Changing a nanobody against a cyclin-dependent kinase regulatory subunit

A proline set in a β-strand, an awkward place for a residue with no backbone NH, was the most distinctive feature of this site. It belonged to the target, a cyclin-dependent kinase regulatory subunit from Eumetazoa. All structures and binding effects described here were computed, and none was measured.

Target sequence: MGERGIYYSDKYYDDVYEYRHVHLPKELVSRVPKHRLMTEREWRALGIQQSVGWVHYMIHEPEPHVILFRRPRTDVPPTENVHSEPKSQHA

Starting nanobody: EVQLVESGGGLVQPGRSLTLSCAASGSISSTDLLGWYRQAPGKQRELVAAISGSFTDYADSVKGRFTISRDNAKNSIYLQMNSLRPEDTALYYCARINLSGGVYFYWGQGTQVTVSS

Folding the sequences together gives this model.
Amino acid sequence: MGERGIYYSDKYYDDVYEYRHVHLPKELVSRVPKHRLMTEREWRALGIQQSVGWVHYMIHEPEPHVILFRRPRTDVPPTENVHSEPKSQHA
Amino acid sequence: EVQLVESGGGLVQPGRSLTLSCAASGSISSTDLLGWYRQAPGKQRELVAAISGSFTDYADSVKGRFTISRDNAKNSIYLQMNSLRPEDTALYYCARINLSGGVYFYWGQGTQVTVSS
């Protein structure tokens, strides 16, 4: 039961991150920056309600109403100091 | 070269309070996710409280009883634990989670909290 018309996907996982995407209603999409990622303050101002640690990590340009979030896994956090390098970036 | 040192644990009676402290060596970015985790015997490590900028979050089991805070000048975070219960007994870890570019978890050695009558 999020804000009106905001849909929150179930979480999905890789070894390091958990992910969620959020679908915005059409009336909010124009407020989403087209060429940069939103800060926590910015996406909360759109009415997205979720716990701390979520990062808008990628722009999904084919579907601008879909906001892609990830954060470190909370279900099985590592028990030792861990560094996870992002995969190489390819153009 | 990031080290986290927890302190403030101990043995207390149910209903009492404790304050945990965590001092970090090196600079902590204002965008780092900082938090307290705990691990009771035979259980998985779980998030207790987290702070990112001005936003805080708590495990349901501690809401209203525990408060996380940070002091940027002292490079420290705190956990005020009120109305302690036996089920709060655990090894409490301070954690720093850097979210820039990749995910970096930095743990302290932990401080034991034991709540027993």
């Amino acid at each position: 039961m999020g804000e009106r018309g905001i849909y929150y996907s179930d979480k999905y996982y890789d070894d390091v991150y958990e992910y969620r995407h959020v679908h915005l209603p059409k009336e909010l999409v124009s407020r989403v920056p087209k060429h940069r990622l939103m800060t926590e303050r910015e996406w909360r101002a759109l009415g997205i309600q979720q716990s701390v640690g979520w990062v808008h990590y990628m722009i999904h340009e084919p579907e601008p109403h879909v906001i892609l979030f990830r954060r470190p896994r909370t279900d099985v956090p590592p028990t030792e100091n861990v560094h996870s390098e992002p995969k190489s970036q390819h153009a | 070269e990031v080290q986290l040192v927890e302190s403030g644990g101990g043995l207390v009676q149910p209903g009492r309070s404790l304050t945990l402290s965590c001092a970090a060596s090196g600079s902590i970015s204002s965008t780092d996710l900082l938090g307290w985790y705990r691990q009771a015997p035979g259980k998985q490590r779980e998030l207790v409280a987290a702070i990112s900028g001005s936003f805080t979050d708590y495990a349901d089991s501690v809401k209203g009883r525990f408060t996380i805070s940070r002091d940027n000048a002292k490079n420290s975070i705190y956990l005020q634990m009120n109305s302690l219960r036996p089920e709060d007994t655990a090894l409490y870890y301070c954690a720093r989670i850097n979210l820039s570019g990749g995910v970096y978890f930095y743990w302290g050695q932990g401080t034991q909290v034991t709540v027993s009558s």

Numbering runs sequentially along each chain and follows no antibody scheme. Every change was made in the nanobody, and each mutant was built from and compared with the reference, meaning the best design up to that point. The first reference was the starting nanobody, which the model could not place reliably on the target.

Phe55→Tyr in CDR2, together with Tyr104→Glu in CDR3, left the nanobody about as likely to bind, by the model. One change added a hydroxyl to a ring and the other replaced a ring with an acid. Neither design had a dependable pose, so there were no contacts to compare, and the reference stayed.

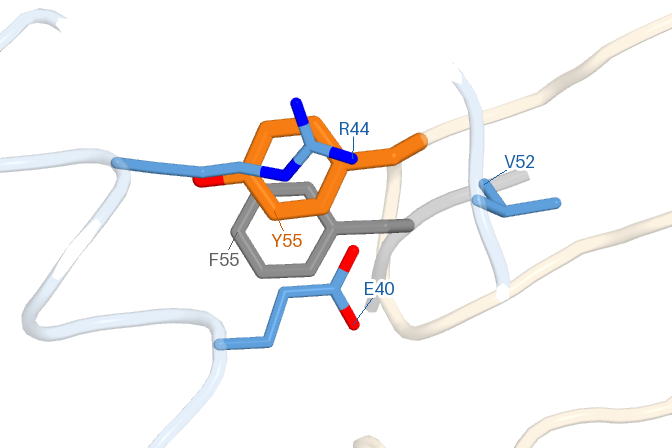
Phe55→Tyr is shown with the old side chain in gray, the new one in orange, and target Glu40, Arg44 and Val52 in blue. Each close-up shows one of several predicted models, with close polar atoms joined by dashes; the text counts only contacts that most of the models share.

With Ser52→Thr in CDR2, the modelled interface improved. The nanobody now took a defined position, with its Thr52 hydrogen-bonded to Glu40 in a target helix. Threonine keeps serine's hydroxyl and adds a methyl branch, which may have held that hydroxyl or the surrounding loop in a useful orientation. This mutant became the reference.

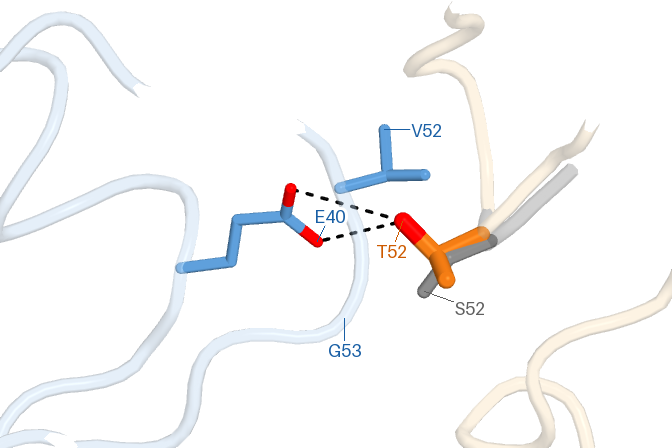
Ser52→Thr is shown with target Glu40, Val52 and Gly53.

Leu33→Gly in CDR1 made binding far less likely, by the model. The leucine had rested against Val52 and Gly53 in a target loop, and without it there was no reliable pose. Glycine removes the hydrophobic side chain and loosens the backbone, and either effect could have mattered. Leu33 was retained.

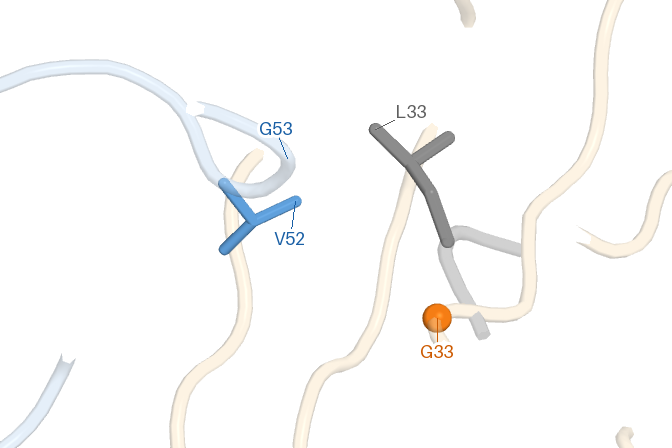
Leu33→Gly appears beside target Val52 and Gly53.

After Ser54→Glu in CDR2, the modelled interface was about as good as before. A hydrogen bond to target Arg41 became a salt bridge, and the nanobody's framework Trp107 gained contact with target Pro78. Charge pairs near solvent often repay little more than the cost of shedding water, which may explain the flat result. The change was not kept.

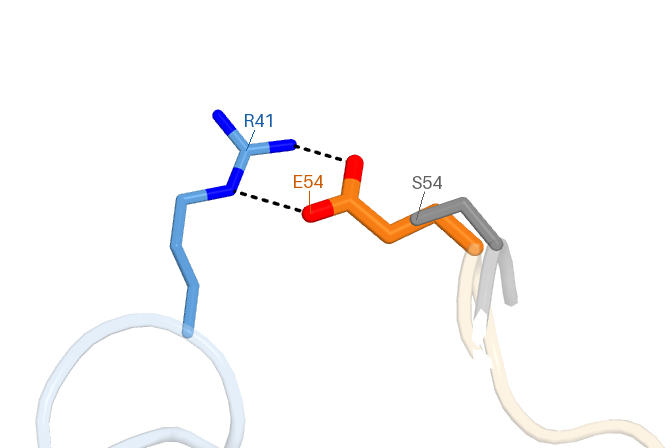
Ser54→Glu is drawn with target Arg41.

The CDR3 pair Val103→Leu and Phe105→Trp improved the modelled interface. Val103 had only grazed target Tyr17 and Val82, whereas the longer leucine lay against target Val16, Pro72 and Val82 and formed a backbone-to-backbone hydrogen bond with Ser84. Phe105 had covered target Pro77 and Pro78. Tryptophan kept both, reached Pro72 and Val82, and hydrogen-bonded through its backbone to that of Val82.

Proline rings sit well against aromatic faces, so a broad indole plausibly suited this patch, although the mutant did not separate the two changes. Both were carried forward.

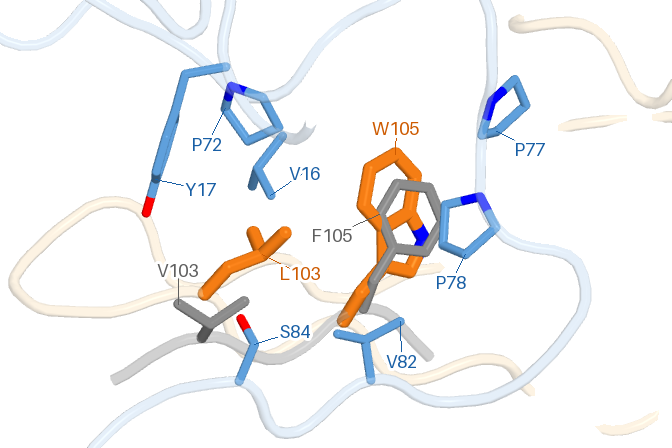
Val103→Leu and Phe105→Trp are shown among target Val16, Tyr17, Pro72, Pro77, Pro78, Val82 and Ser84.

A mutant carrying Asn98→Gln and Ser100→Ile, both in CDR3, was more likely to bind, by the model. Position 98 had no lasting contact with the target before or after. Ser100 had none either, but isoleucine reached target Val55, a natural hydrophobic partner.

Elsewhere, nanobody Arg45, Thr52 and Leu103 gained packing against target Thr79, Val52 and Tyr17, respectively. Nanobody Ile97 and Trp107 lost theirs against target Pro72 and Pro77, and Tyr106 lost a hydrogen bond to target His83. The isoleucine is a tempting explanation, but the glutamine could also have reshaped the loop. The pair entered the reference.

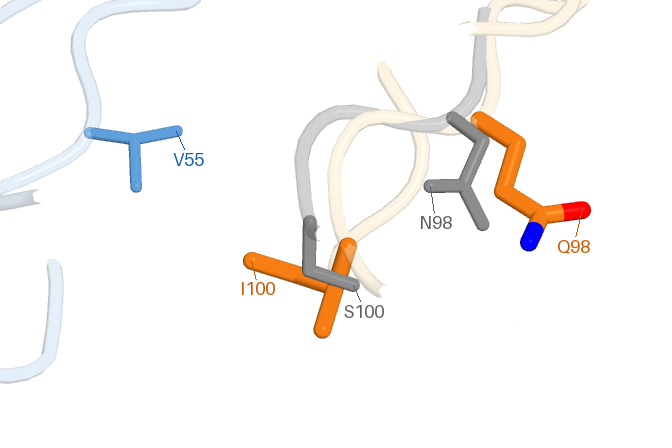
Asn98→Gln and Ser100→Ile appear with target Val55.

On changing Leu33→Ile in CDR1, the modelled interface deteriorated sharply. The side chain kept target Gly53 but traded Val52 for Pro72, while nanobody Leu99 came away from target Gly53 and Val55. New contacts from nanobody Ile97 to target Pro72 and from Tyr104 to target His83 did not compensate. Since the two isomers are similarly hydrophobic, shape was the likely issue, with branching next to the backbone disturbing nearby packing. The reference kept its leucine.

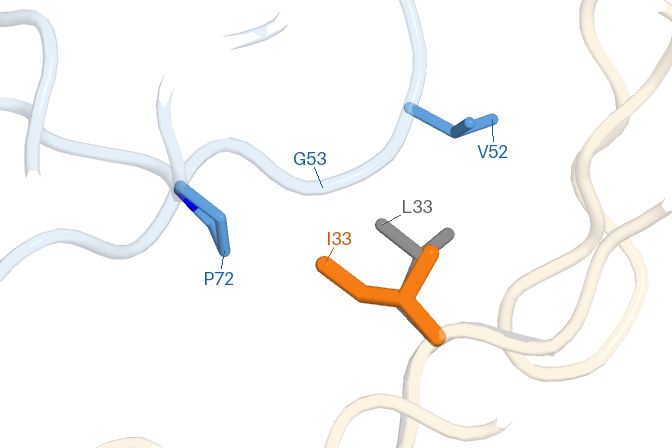
Leu33→Ile is drawn with target Val52, Gly53 and Pro72.

Combining Phe55→Leu in CDR2 with Tyr106→Gln in CDR3 made the nanobody much less likely to bind, by the model. The phenyl ring had spread across target Glu40, Arg41 and Arg44, whose charged side chains have nonpolar stems, but leucine reached only Arg44. Tyr106 had brushed target Asn81 and His83, and glutamine brushed only Asn81. Nanobody Asp57 swapped packing for a hydrogen bond at target Ser51, and Trp107 picked up target Pro77. Reduced coverage of the helix seemed the likelier cause, though it was not tested alone. Both changes were dropped.

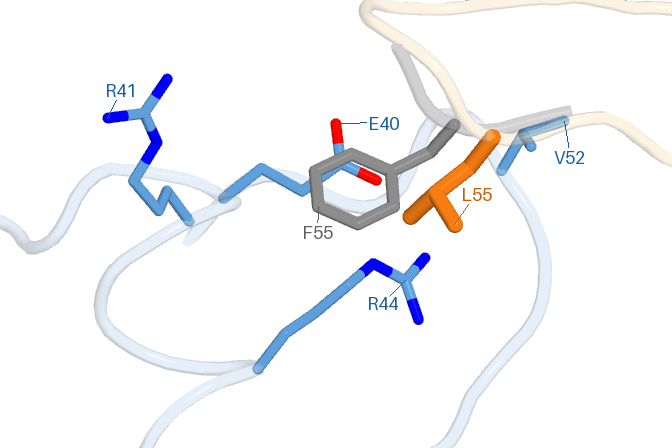
Phe55→Leu is shown beside target Glu40, Arg41, Arg44 and Val52.

Asp57→Ile in CDR2 plus Ile97→Tyr in CDR3 caused a large deterioration of the modelled interface. Asp57 had sat against target Ser51 and Val52, and Ile97 had lightly touched target Pro72. The mutant could not be placed with confidence. Losing a small acid or crowding the base of CDR3 with a ring might each have been responsible, and neither change was kept.

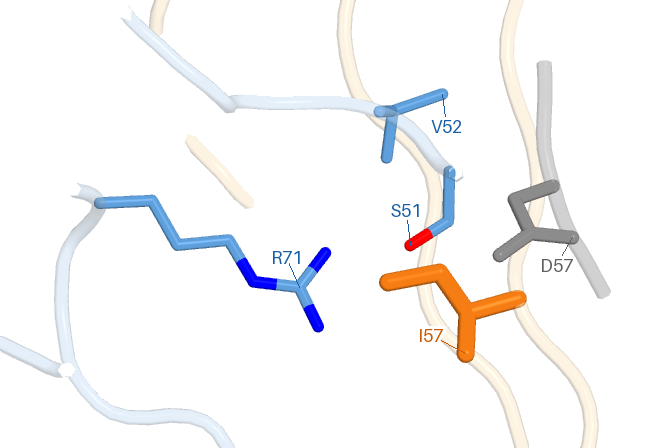
Asp57→Ile appears with target Ser51, Val52 and Arg71.

Leu103→Phe with Tyr104→Phe in CDR3 made no real difference to the modelled chance of binding. Like the leucine, Phe103 met target Val16, Tyr17 and Pro72 and kept the backbone bond to Ser84, though its packing shifted from Ser84 to Val82. Phe104 lay on target His83 as tyrosine had, suggesting that the hydroxyl was dispensable.

Nanobody Ser54 gained a hydrogen bond to target Arg41, and Tyr106 engaged target Asn81 and His83, while framework Arg45 lost target Thr79 and Trp107 lost its bond to the target's Glu80 backbone. These shifts may have cancelled out. The reference was unchanged.

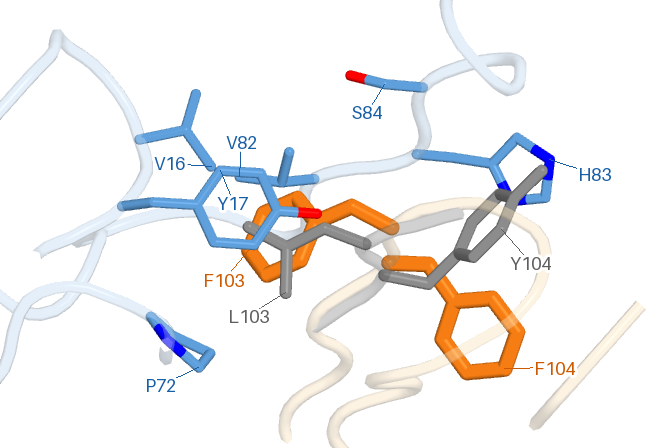
Leu103→Phe and Tyr104→Phe are drawn with target Val16, Tyr17, Pro72, Val82, His83 and Ser84.

With Leu103→Val and Tyr104→Val at the same positions, the modelled interface deteriorated. Val103 retained target Tyr17, Pro72 and the backbone bond to Ser84, but no longer packed against Val16 or Ser84. Val104 still touched target His83. The smaller side chains probably buried less surface, and the mutant was set aside.

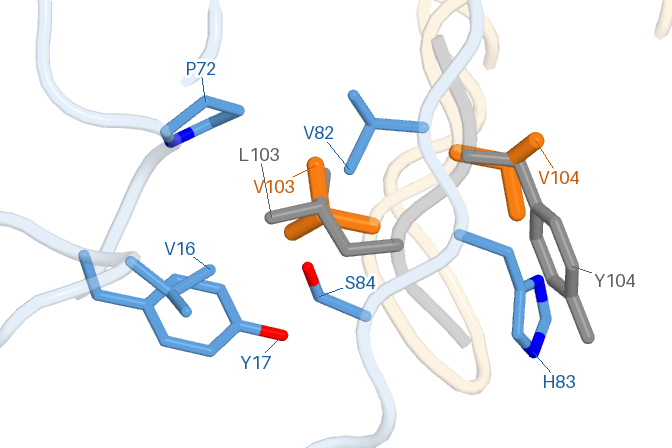
Leu103→Val and Tyr104→Val are shown with target Val16, Tyr17, Pro72, Val82, His83 and Ser84.

Pairing Asp57→Gln in CDR2 with Leu103→Val in CDR3 left binding far less likely, by the model. Gln57 kept target Ser51 and Val52 and added a hydrogen bond to the Val52 backbone. Val103 lost only its packing against target Ser84, and nanobody Ile97 gained target Pro72. These contacts did not explain so large a drop. Losing the aspartate's charge or compact shape may have contributed, and the reference stood.

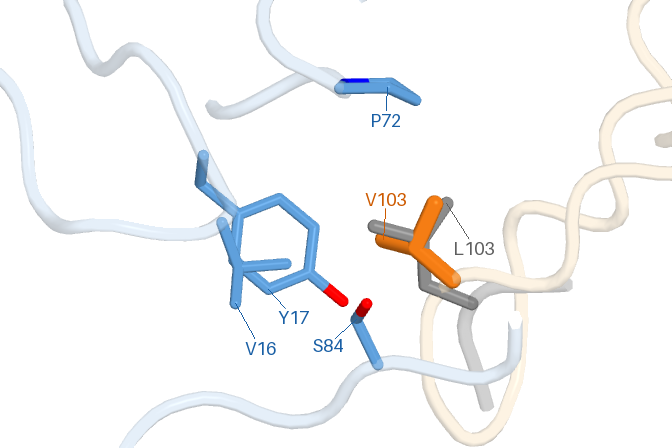
Leu103→Val appears beside target Val16, Tyr17, Pro72 and Ser84.

The CDR3 mutant with Leu103→Ile and Trp105→Phe was less likely to bind, by the model. Both positions kept their backbone hydrogen bonds, but Ile103 gave up packing against target Val16 and Ser84, and Phe105 against Pro77 and Val82. Nanobody Leu33 and Thr52 also lost contact with target Gly53 and Val52, respectively. Backbone pairing apparently could not make up for thinner side-chain coverage. Neither change went forward.

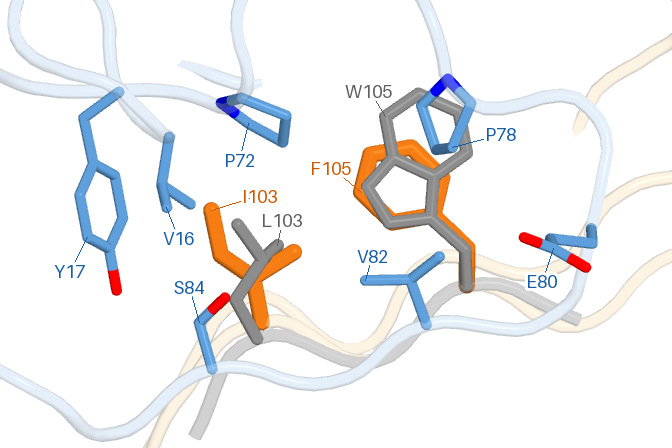
Leu103→Ile and Trp105→Phe are drawn among target Val16, Tyr17, Pro72, Pro78, Glu80, Val82 and Ser84.

When Asp57→Asn in CDR2 was combined with Trp105→Leu in CDR3, the modelled interface deteriorated severely. No trustworthy pose remained to replace the aspartate's contacts with target Ser51 and Val52, or the indole's with the target prolines and Val82. Asparagine preserves aspartate's size without its charge, and leucine offers much less surface than tryptophan, so either could have been at fault. The mutant was discarded.

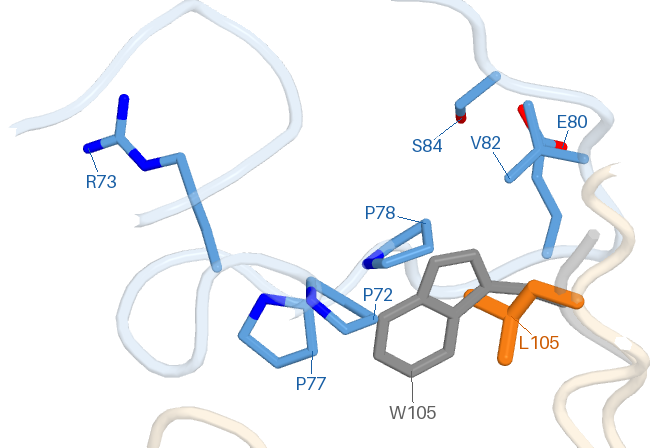
Trp105→Leu is laid onto the reference pose, with target Pro72, Arg73, Pro77, Pro78, Glu80, Val82 and Ser84.

Gly102→Pro and Tyr104→Glu in CDR3 together made binding more likely, by the model. Gly102 had made no persistent contact, whereas proline rested on target Ser84. Position 104 moved from target His83 to Ser84, where glutamate both packed and formed a hydrogen bond. Nanobody Tyr106 gained packing against target Asn81 and a hydrogen bond to His83, while nanobody Leu33, Arg45 and Thr52 lost target Gly53, Thr79 and Val52, respectively.

Proline may have stiffened the loop, and a carboxylate is a good partner for a serine. Glu104 had brought no gain alongside Tyr55 in the unplaced starting design, so any benefit from it probably depended on context. This mutant became the reference.

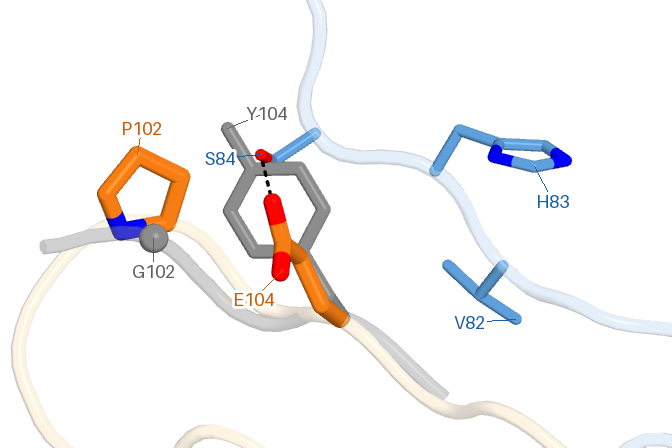
Gly102→Pro and Tyr104→Glu are shown with target Val82, His83 and Ser84.

Thr56→Ser in CDR2 with Trp105→Ile in CDR3 made the modelled interface deteriorate. Position 56 only skimmed target Val52 in either form. Ile105 held target Pro78 and Val82, including the backbone bond, but lost Pro72 and Pro77. Nanobody Arg45 regained target Thr79 and Trp107 bonded to the target's Glu80 backbone, while Tyr106 slipped off target Asn81. Uncovering the prolines was the most plausible cause, and the changes were not adopted.

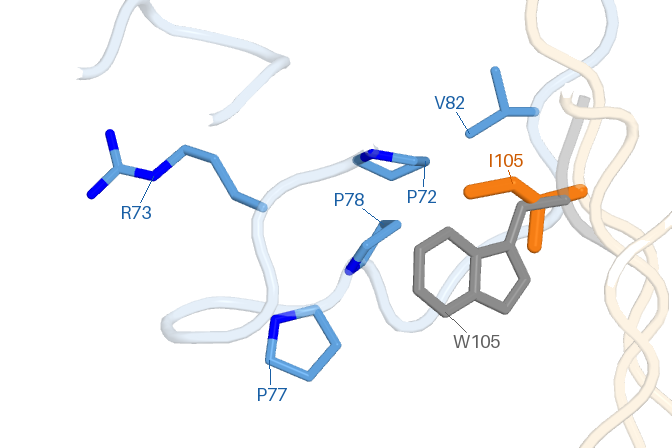
Trp105→Ile appears with target Pro72, Arg73, Pro77, Pro78 and Val82.

The best design overall carried Ser52→Thr, Asn98→Gln, Ser100→Ile, Gly102→Pro, Val103→Leu, Tyr104→Glu and Phe105→Trp. By the model it was far more likely to bind than the starting nanobody, although confidence in its predicted interface was only moderate.

Final nanobody: EVQLVESGGGLVQPGRSLTLSCAASGSISSTDLLGWYRQAPGKQRELVAAITGSFTDYADSVKGRFTISRDNAKNSIYLQMNSLRPEDTALYYCARIQLIGPLEWYWGQGTQVTVSS

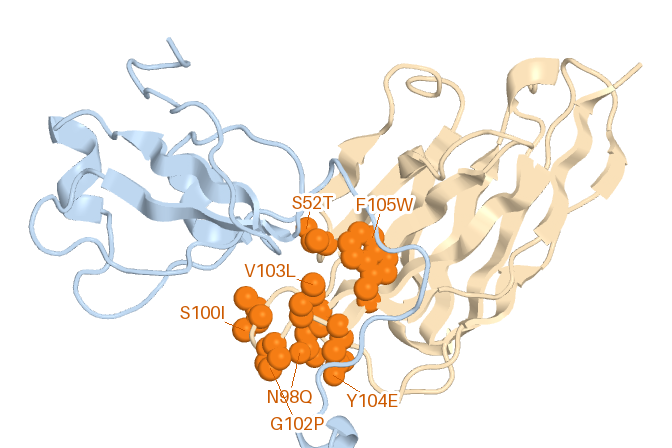
The whole final complex is shown with the target in pale blue, the nanobody in pale orange, and the side chains that differ from the start as orange spheres.

The predictions favored a CDR3 that combined hydrophobic packing with backbone pairing along the target loop from Pro77 to Ser84. At nanobody position 105 they preferred tryptophan, broad enough to span target Pro72, Pro77, Pro78 and Val82. At 103 they preferred leucine against target Pro72, with phenylalanine apparently tolerated, while nanobody Leu99 and Ile100 supplied aliphatic cover for target Val55. Pro102 and Glu104 were favored as a pair at target Ser84, and the nanobody's aromatic Tyr106 and Trp107 added packing and hydrogen bonds along the same loop.

Outside CDR3, the predictions favored leucine at nanobody position 33 against target Val52 and threonine at 52 bonded to target Glu40, both supported by single changes. Paired changes pointed, less directly, to an aromatic ring at 55 over the target helix and aspartate at 57 beside target Ser51 and Val52. A salt bridge from position 54 brought no predicted gain. The substitutions to avoid, by the model, were glycine or isoleucine at 33 and, with the caution that they were always made in pairs, leucine at 55, replacements for Asp57, β-branched residues at 103 and smaller side chains at 105.